Student: What is the starting design, and how does it sit on its target?

Tutor: It is a nanobody against a HicB family antitoxin, from a type II toxin-antitoxin system of a Candidatus Aenigmatarchaeota archaeon.

The target sequence, possibly just one domain of the protein, is: MIMQLTAIFKEEKEGGYSAYCSELGVASQGETVEEAKKNLIEACELYIESAKELGMIKDIKEELSTNSVLNGVISVSV

The starting nanobody is: QVQLQESGGGLVQPGGSLRLSCAASGFTSGIKFLRWYRQAPGEEREFVAFIDKLSGNANYADSVKGRFTISRDNGKNTLYLQMNSLKPEDTAVYFCVAAVTRSSKSWGQGTQVTVSS

Predicted complex (target, then binder):
């Protein structure tokens, strides 16, 4: 089963990228966006595996359907 | 690729405390999650706790919540398990695990914890 999750990428001051999945609270990093994305996917899969094994979640699809994530753009004065 | 070495196990009285350590070496930069498992004689291996290596977010089995604390020191590549208020039911061999992917995990050899009067 394939599930869709949100990924947010940030270029780091020291170089490379961090990535974050807000639905799961999981972070990753890489030298490129593609590497950070791959690492985030692997980290999210490990989190879900671990959380299921601990009995924290029974059905990941049902759990995530109650965790709405909305994205938007705002304008601010600087 | 990742090598793990546990230490800190031993014999302790009920109500006592122990701190387990797990030193990681090799490809430590790829580790995403660190875990503790335990296995008592004649029992199935039990997942105890896990920690996100990057964020430090920790999660615990219900049987150990409030008594055990998982932590890590990324500068030393070391995973810890602080075990307080120990009970005879906590007697087991404790294993640390480093997970790079779902299919790439490394296990330590284990350290014995015995809680007995």
């Amino acid at each position: 089963m394939i599930m869709q999750l949100t990924a947010i990428f940030k270029e780091e001051k020291e170089g490379g990228y961090s990535a974050y999945c807000s639905e799961l609270g999981v972070a990753s990093q890489g030298e490129t966006v593609e590497e950070a994305k791959k690492n985030l996917i692997e980290a999210c899969e490990l989190y879900i595996e671990s959380a299921k094994e601990l009995g924290m979640i029974k059905d990941i699809k049902e759990e995530l359907s109650t965790n709405s994530v909305l994205n938007g753009v705002i304008s601010v004065s600087v | 690729q990742v090598q793990l070495q546990e230490s800190g196990g031993g014999l302790v009285q009920p109500g006592g405390s122990l701190r387990l350590s797990c030193a990681a070496s090799g490809f430590t930069s790829g580790i995403k999650f660190l875990r503790w498992y335990r296995q008592a004689p004649g029992e199935e291996r039990e997942f105890v706790a896990f920690i996100d290596k990057l964020s430090g977010n920790a999660n615990y089995a219900d049987s150990v919540k409030g008594r055990f604390t998982i932590s890590r020191d990324n500068g030393k590549n070391t995973l810890y398990l602080q075990m307080n208020s120990l009970k005879p039911e906590d007697t087991a061999v404790y294993f640390c695990v480093a997970a790079v992917t779902r299919s790439s995990k490394s296990w330590g050899q284990g350290t014995q914890v015995t809680v007995s009067s």

All structures and outcomes here come from a structural model, so they are plausible predictions that remain unmeasured. Numbering runs sequentially along each chain, with no antibody scheme.

The binder lies along a target helix. Its Phe33 and Phe50 cover a largely hydrophobic stretch around target Leu46 and Tyr47, while its Lys32, Arg35 and Lys105 form salt bridges with target Glu42 or Glu49. Framework residues Tyr37 and Phe47 meet target Glu53, and CDR2 reaches a neighboring target strand.

Student: What happens in the first trial, D52N/L54F in CDR2?

Tutor: The predicted effect is positive, and this becomes the parent sequence, the one that later swaps build on. Binder Asp52 only grazes the strand, whereas Asn52 rests against target Val26 and hydrogen-bonds to the backbone of Ala27. Binder Phe54 keeps leucine's contacts with target Ala27 and Ser28 and extends to Gln29. A neutral amide may suit exposed backbone better than a carboxylate, but either swap could account for the gain.

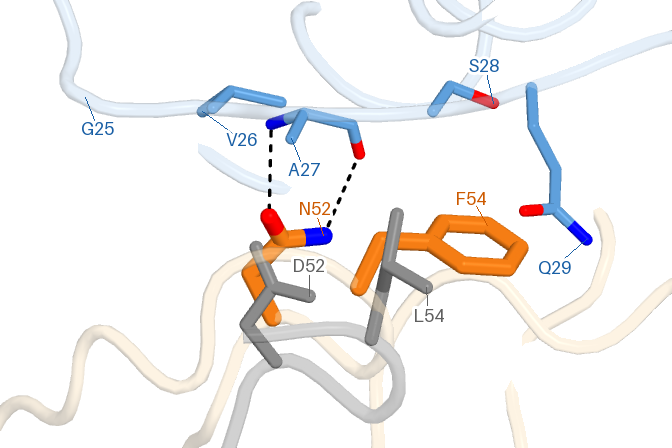
D52N/L54F beside target Gly25 to Gln29, with old side chains gray, new ones orange and target residues blue. Only one of the repeated predictions is pictured each time, with dashes for its possible hydrogen bonds; a bond that most other predictions lack is treated as absent in the text.

Student: And N52T/F54L, at the same positions?

Tutor: It comes out far behind in the prediction. The model cannot place this variant reliably, so there are no new contacts to read. Shorter threonine might miss the backbone bond that Asn52 makes to target Ala27, though position 54 changes too.

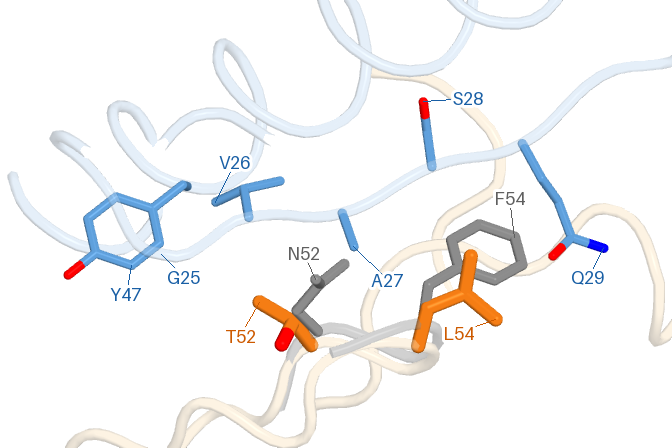
N52T/F54L with target Gly25 to Gln29 and Tyr47.

Student: What about K32R/F50Y, in CDR1 and CDR2?

Tutor: That is computed to be strongly unfavorable, with no dependable binding pose. In the parent, Lys32 lies against target Asn39, Glu42 and Ala43, and Phe50 against target Tyr47, Ser50, Ala51 and Leu54. A broader charged group or an added hydroxyl might fit poorly, but the two cannot be separated.

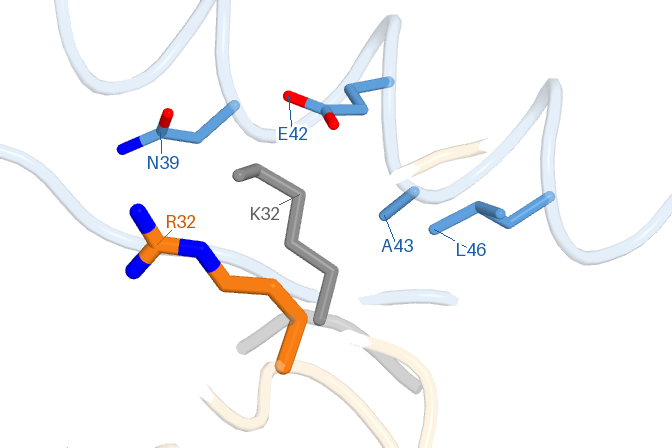
K32R with target Asn39, Glu42, Ala43 and Leu46.

Student: How does K32L/N59F fare?

Tutor: The modelled interaction gets much weaker, and the placement is again uncertain. Leucine removes the binder's positive charge beside target Glu42. Phenylalanine adds bulk in CDR2, where Asn59 only brushes target Tyr47, Leu54 and Met56. Either could be responsible.

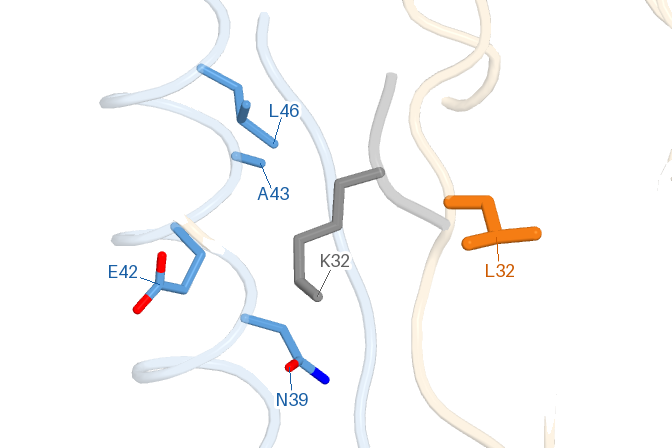
K32L, overlaid on the parent's pose, with target Asn39, Glu42, Ala43 and Leu46.

Student: What does A99R/R102Y do in CDR3?

Tutor: Its predicted effect is strongly negative, and no trustworthy pose emerges. The parent's small Ala99 sits against target Leu46, where arginine may lack room. Tyrosine also gives up the salt bridge from binder Arg102 to target Glu45, so the cause remains open.

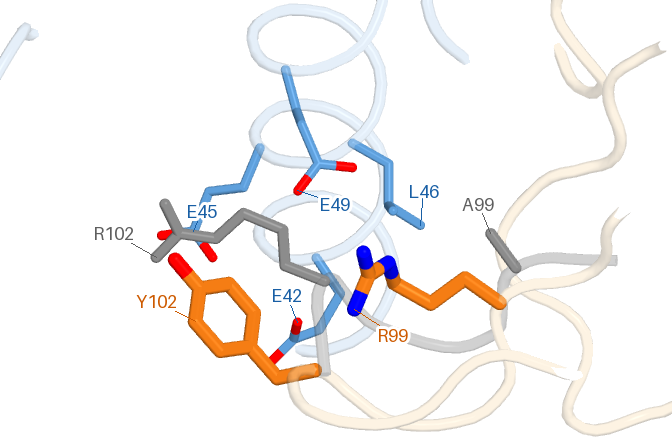
A99R/R102Y, overlaid on the parent's pose, with target Glu42, Glu45, Leu46 and Glu49.

Student: And R35S alone, in CDR1?

Tutor: It comes out about level in the prediction, so the parent stays. Binder Arg35 forms a salt bridge with target Glu49 and a hydrogen bond with Ser50, while serine makes no lasting contact. Those bonds seem dispensable, perhaps because pairing charged groups barely repays the cost of removing their water.

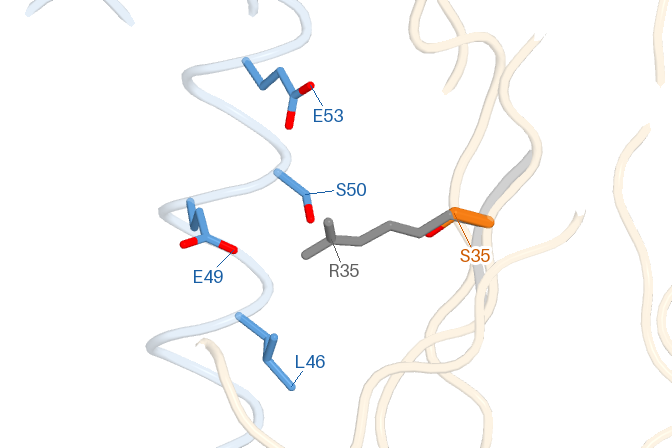
R35S with target Leu46, Glu49, Ser50 and Glu53.

Student: What happens with N59M?

Tutor: The modelled interaction gets weaker. Methionine settles against target Tyr47, Leu54 and Met56, which asparagine only skims, but binder Lys32 loses its contact with target Glu42. The added bulk may shift the binder, gaining contact in one place at a cost elsewhere.

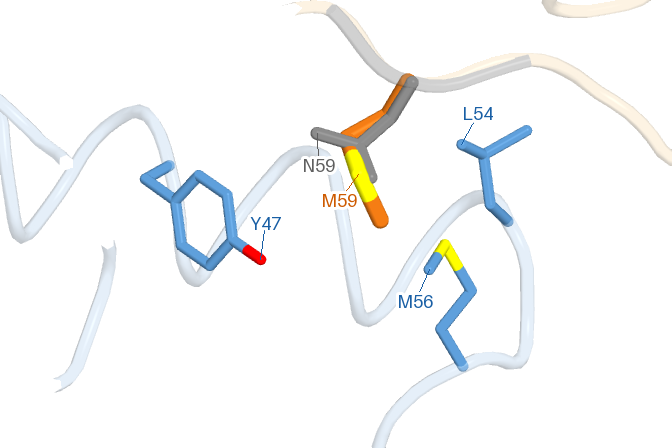
N59M with target Tyr47, Leu54 and Met56.

Student: How about F33V in CDR1?

Tutor: It is computed to be roughly neutral and is not kept. Binder Phe33 touches target Val26, Ala43, Leu46 and Tyr47, whereas valine reaches only Leu46. The Lys32 contact with target Glu42 and the Asn52 bond to target Ala27 also disappear. The contacts don't explain why this costs so little, but the ring appears nonessential.

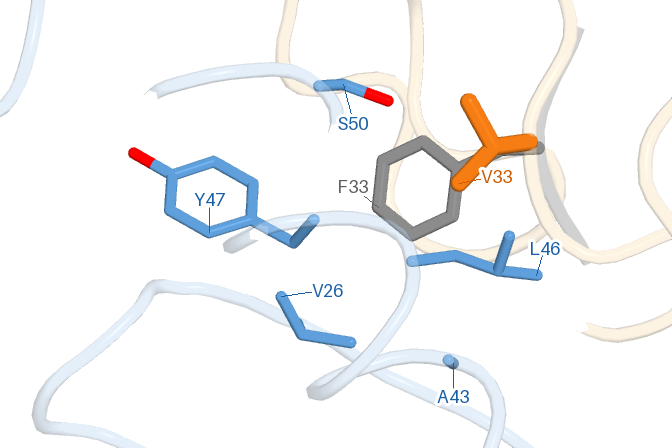
F33V with target Val26, Ala43, Leu46, Tyr47 and Ser50.

Student: What comes of S55T/N57F in CDR2?

Tutor: The pair comes out behind in the prediction. In the parent, binder Ser55 and Asn57 each hydrogen-bond to the backbone of target Gly25. Threonine instead leans on target Ala27, and phenylalanine hardly reaches Gly25. Losing polar partners for that backbone is a plausible cause, though neither swap is tested alone.

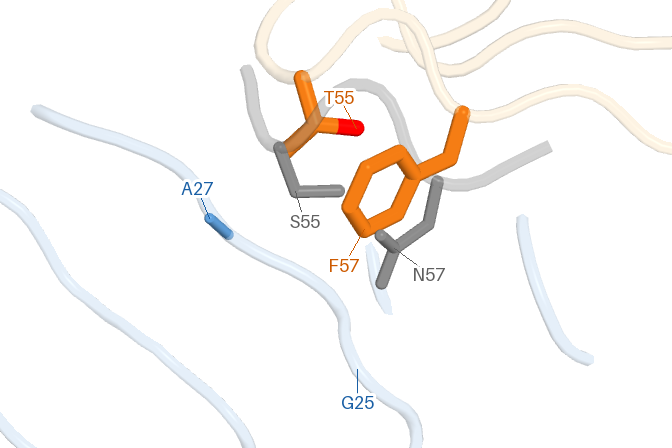
S55T/N57F with target Gly25 and Ala27.

Student: And N59I?

Tutor: The predicted effect is strongly negative. Isoleucine contacts target Tyr47 and Met56 more fully than asparagine does, yet the design falls back, as with methionine. Branching near the backbone may make it harder still to accommodate, although the contacts alone don't account for so large a drop.

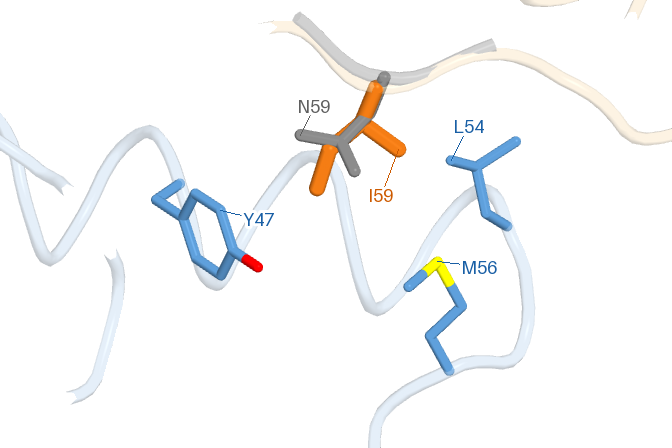
N59I with target Tyr47, Leu54 and Met56.

Student: What does T101S do in CDR3?

Tutor: The modelled interaction is about unchanged, and the parent stands. Binder Thr101 rests against target Glu42, while serine, lacking the methyl group, just brushes target Leu46. The threonine contact probably contributes little.

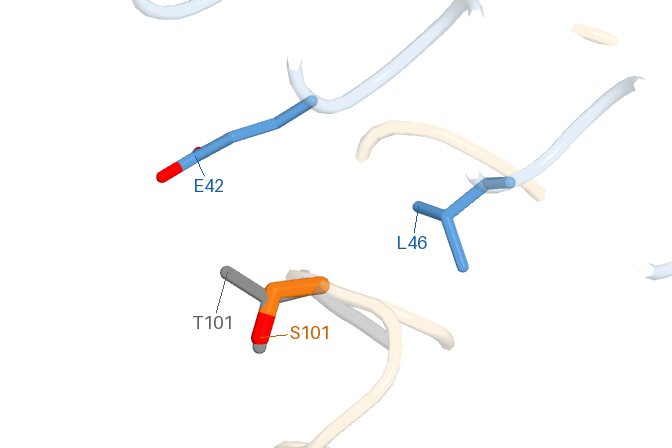
T101S with target Glu42 and Leu46.

Student: And next door, R102L?

Tutor: The modelled interaction gets stronger, making this the new parent sequence. Binder Arg102 lies against target Glu45 and Leu46, with a salt bridge to Glu45. Leucine gives up that bridge, keeps touching both residues and adds Glu49. A compact nonpolar side chain may cover Leu46 and the glutamates' carbon stems more effectively, even on an acidic helix.

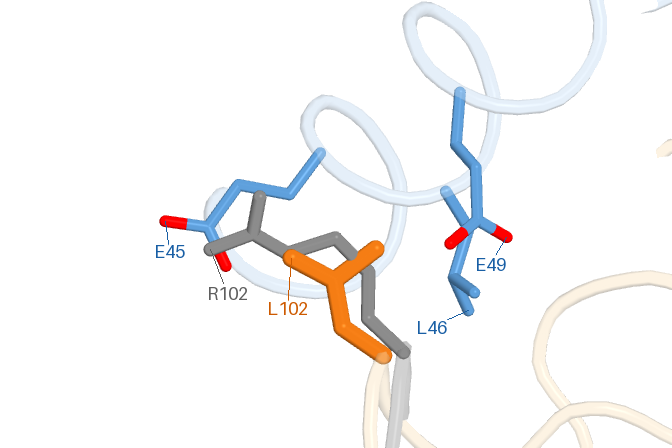
R102L with target Glu45, Leu46 and Glu49.

Student: How does F33E fare?

Tutor: It comes out ahead in the prediction and is carried forward. Binder Glu33 keeps the ring's contact with target Leu46, gives up Val26 and Ala43, and hydrogen-bonds to target Ser50 and the backbone of Tyr47. CDR2 gains too: Asn52 meets target Val26, while Ser55 and Asn57 bond to the backbones of target Gly25 and Leu24, respectively. Since valine merely matches phenylalanine here, the benefit probably comes from the new polar bonds rather than from simply removing the ring.

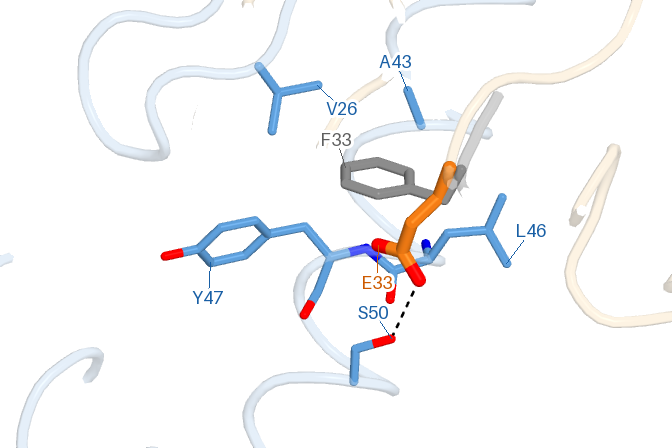
F33E with target Val26, Ala43, Leu46, Tyr47 and Ser50.

Student: What about T101Y?

Tutor: The predicted effect is about neutral, so threonine stays. Tyrosine lies against target Glu42 just as threonine does, finding no new partner. Together with the serine result, this suggests that size matters little at binder position 101.

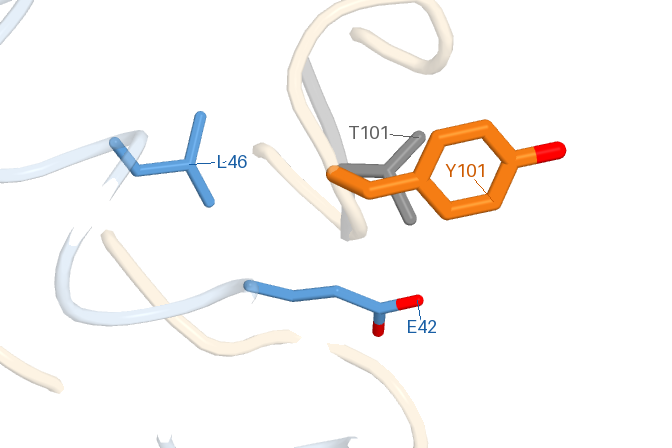
T101Y with target Glu42 and Leu46.

Student: And R35Q?

Tutor: It finishes roughly even in the prediction and is not adopted. Glutamine keeps arginine's hydrogen bond to target Ser50 but loses the bridge to Glu49, and binder Phe50 loses touch with target Met56. As with serine, the charge here appears optional.

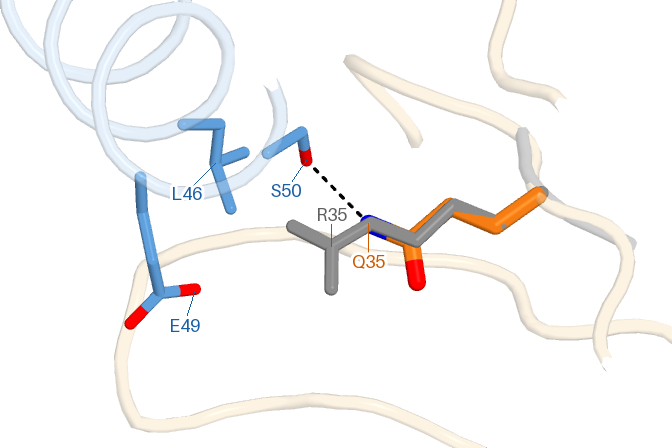
R35Q with target Leu46, Glu49 and Ser50.

Student: What happens with F54I?

Tutor: It is computed to make little difference, and phenylalanine remains. Both side chains lie across target Ala27, Ser28 and Gln29, so covering this strand apparently needs no aromatic ring.

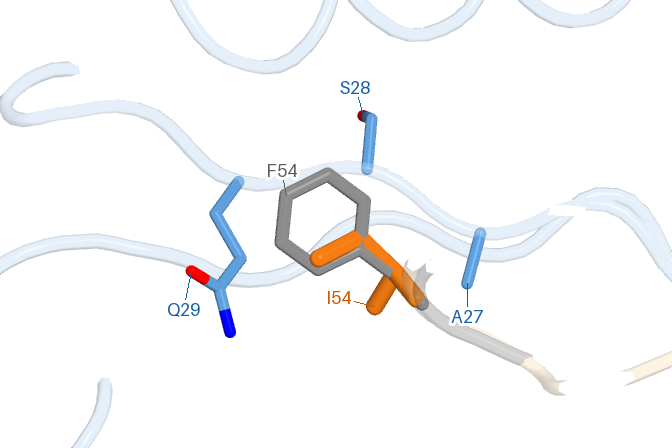
F54I with target Ala27, Ser28 and Gln29.

Student: Which design is best overall?

Tutor: The one carrying F33E/D52N/L54F/R102L. It comes out far ahead of the start in the prediction, with a confidently modelled interface.

Its sequence is: QVQLQESGGGLVQPGGSLRLSCAASGFTSGIKELRWYRQAPGEEREFVAFINKFSGNANYADSVKGRFTISRDNGKNTLYLQMNSLKPEDTAVYFCVAAVTLSSKSWGQGTQVTVSS

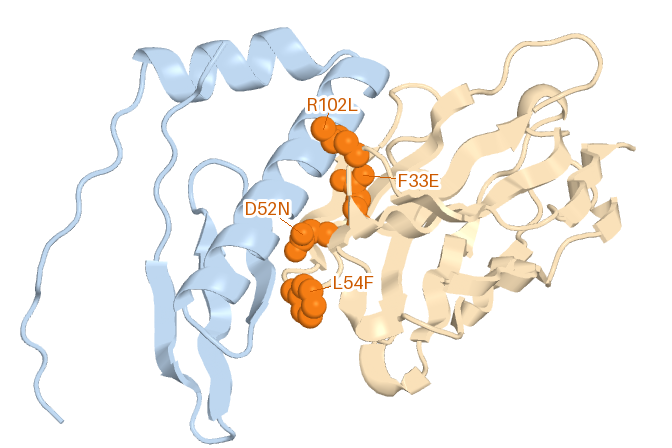
The whole final complex, target pale blue and binder pale orange, with side chains that differ from the start as orange spheres.

Student: So what does this target want from a binder?

Tutor: Along the helix, the predictions favor glutamate at binder position 33, bonding to target Ser50 and the Tyr47 backbone, and leucine at 102, beside target Leu46. Along the strand and adjoining loop, they favor polar backbone partners, the binder's Asn52, Ser55 and Asn57, with phenylalanine or isoleucine at 54.

The binder's Lys32, Phe50 and Ala99 are sensible to keep, although they change only in paired swaps. Its Tyr37, Phe47 and Lys105 also make contact but are untested. Positions 35 and 101 tolerate the alternatives tried.

The predictions argue against larger hydrophobic side chains at binder position 59, and against trading away the backbone hydrogen bonds of CDR2. They also give little reason to answer every target glutamate with a positive charge.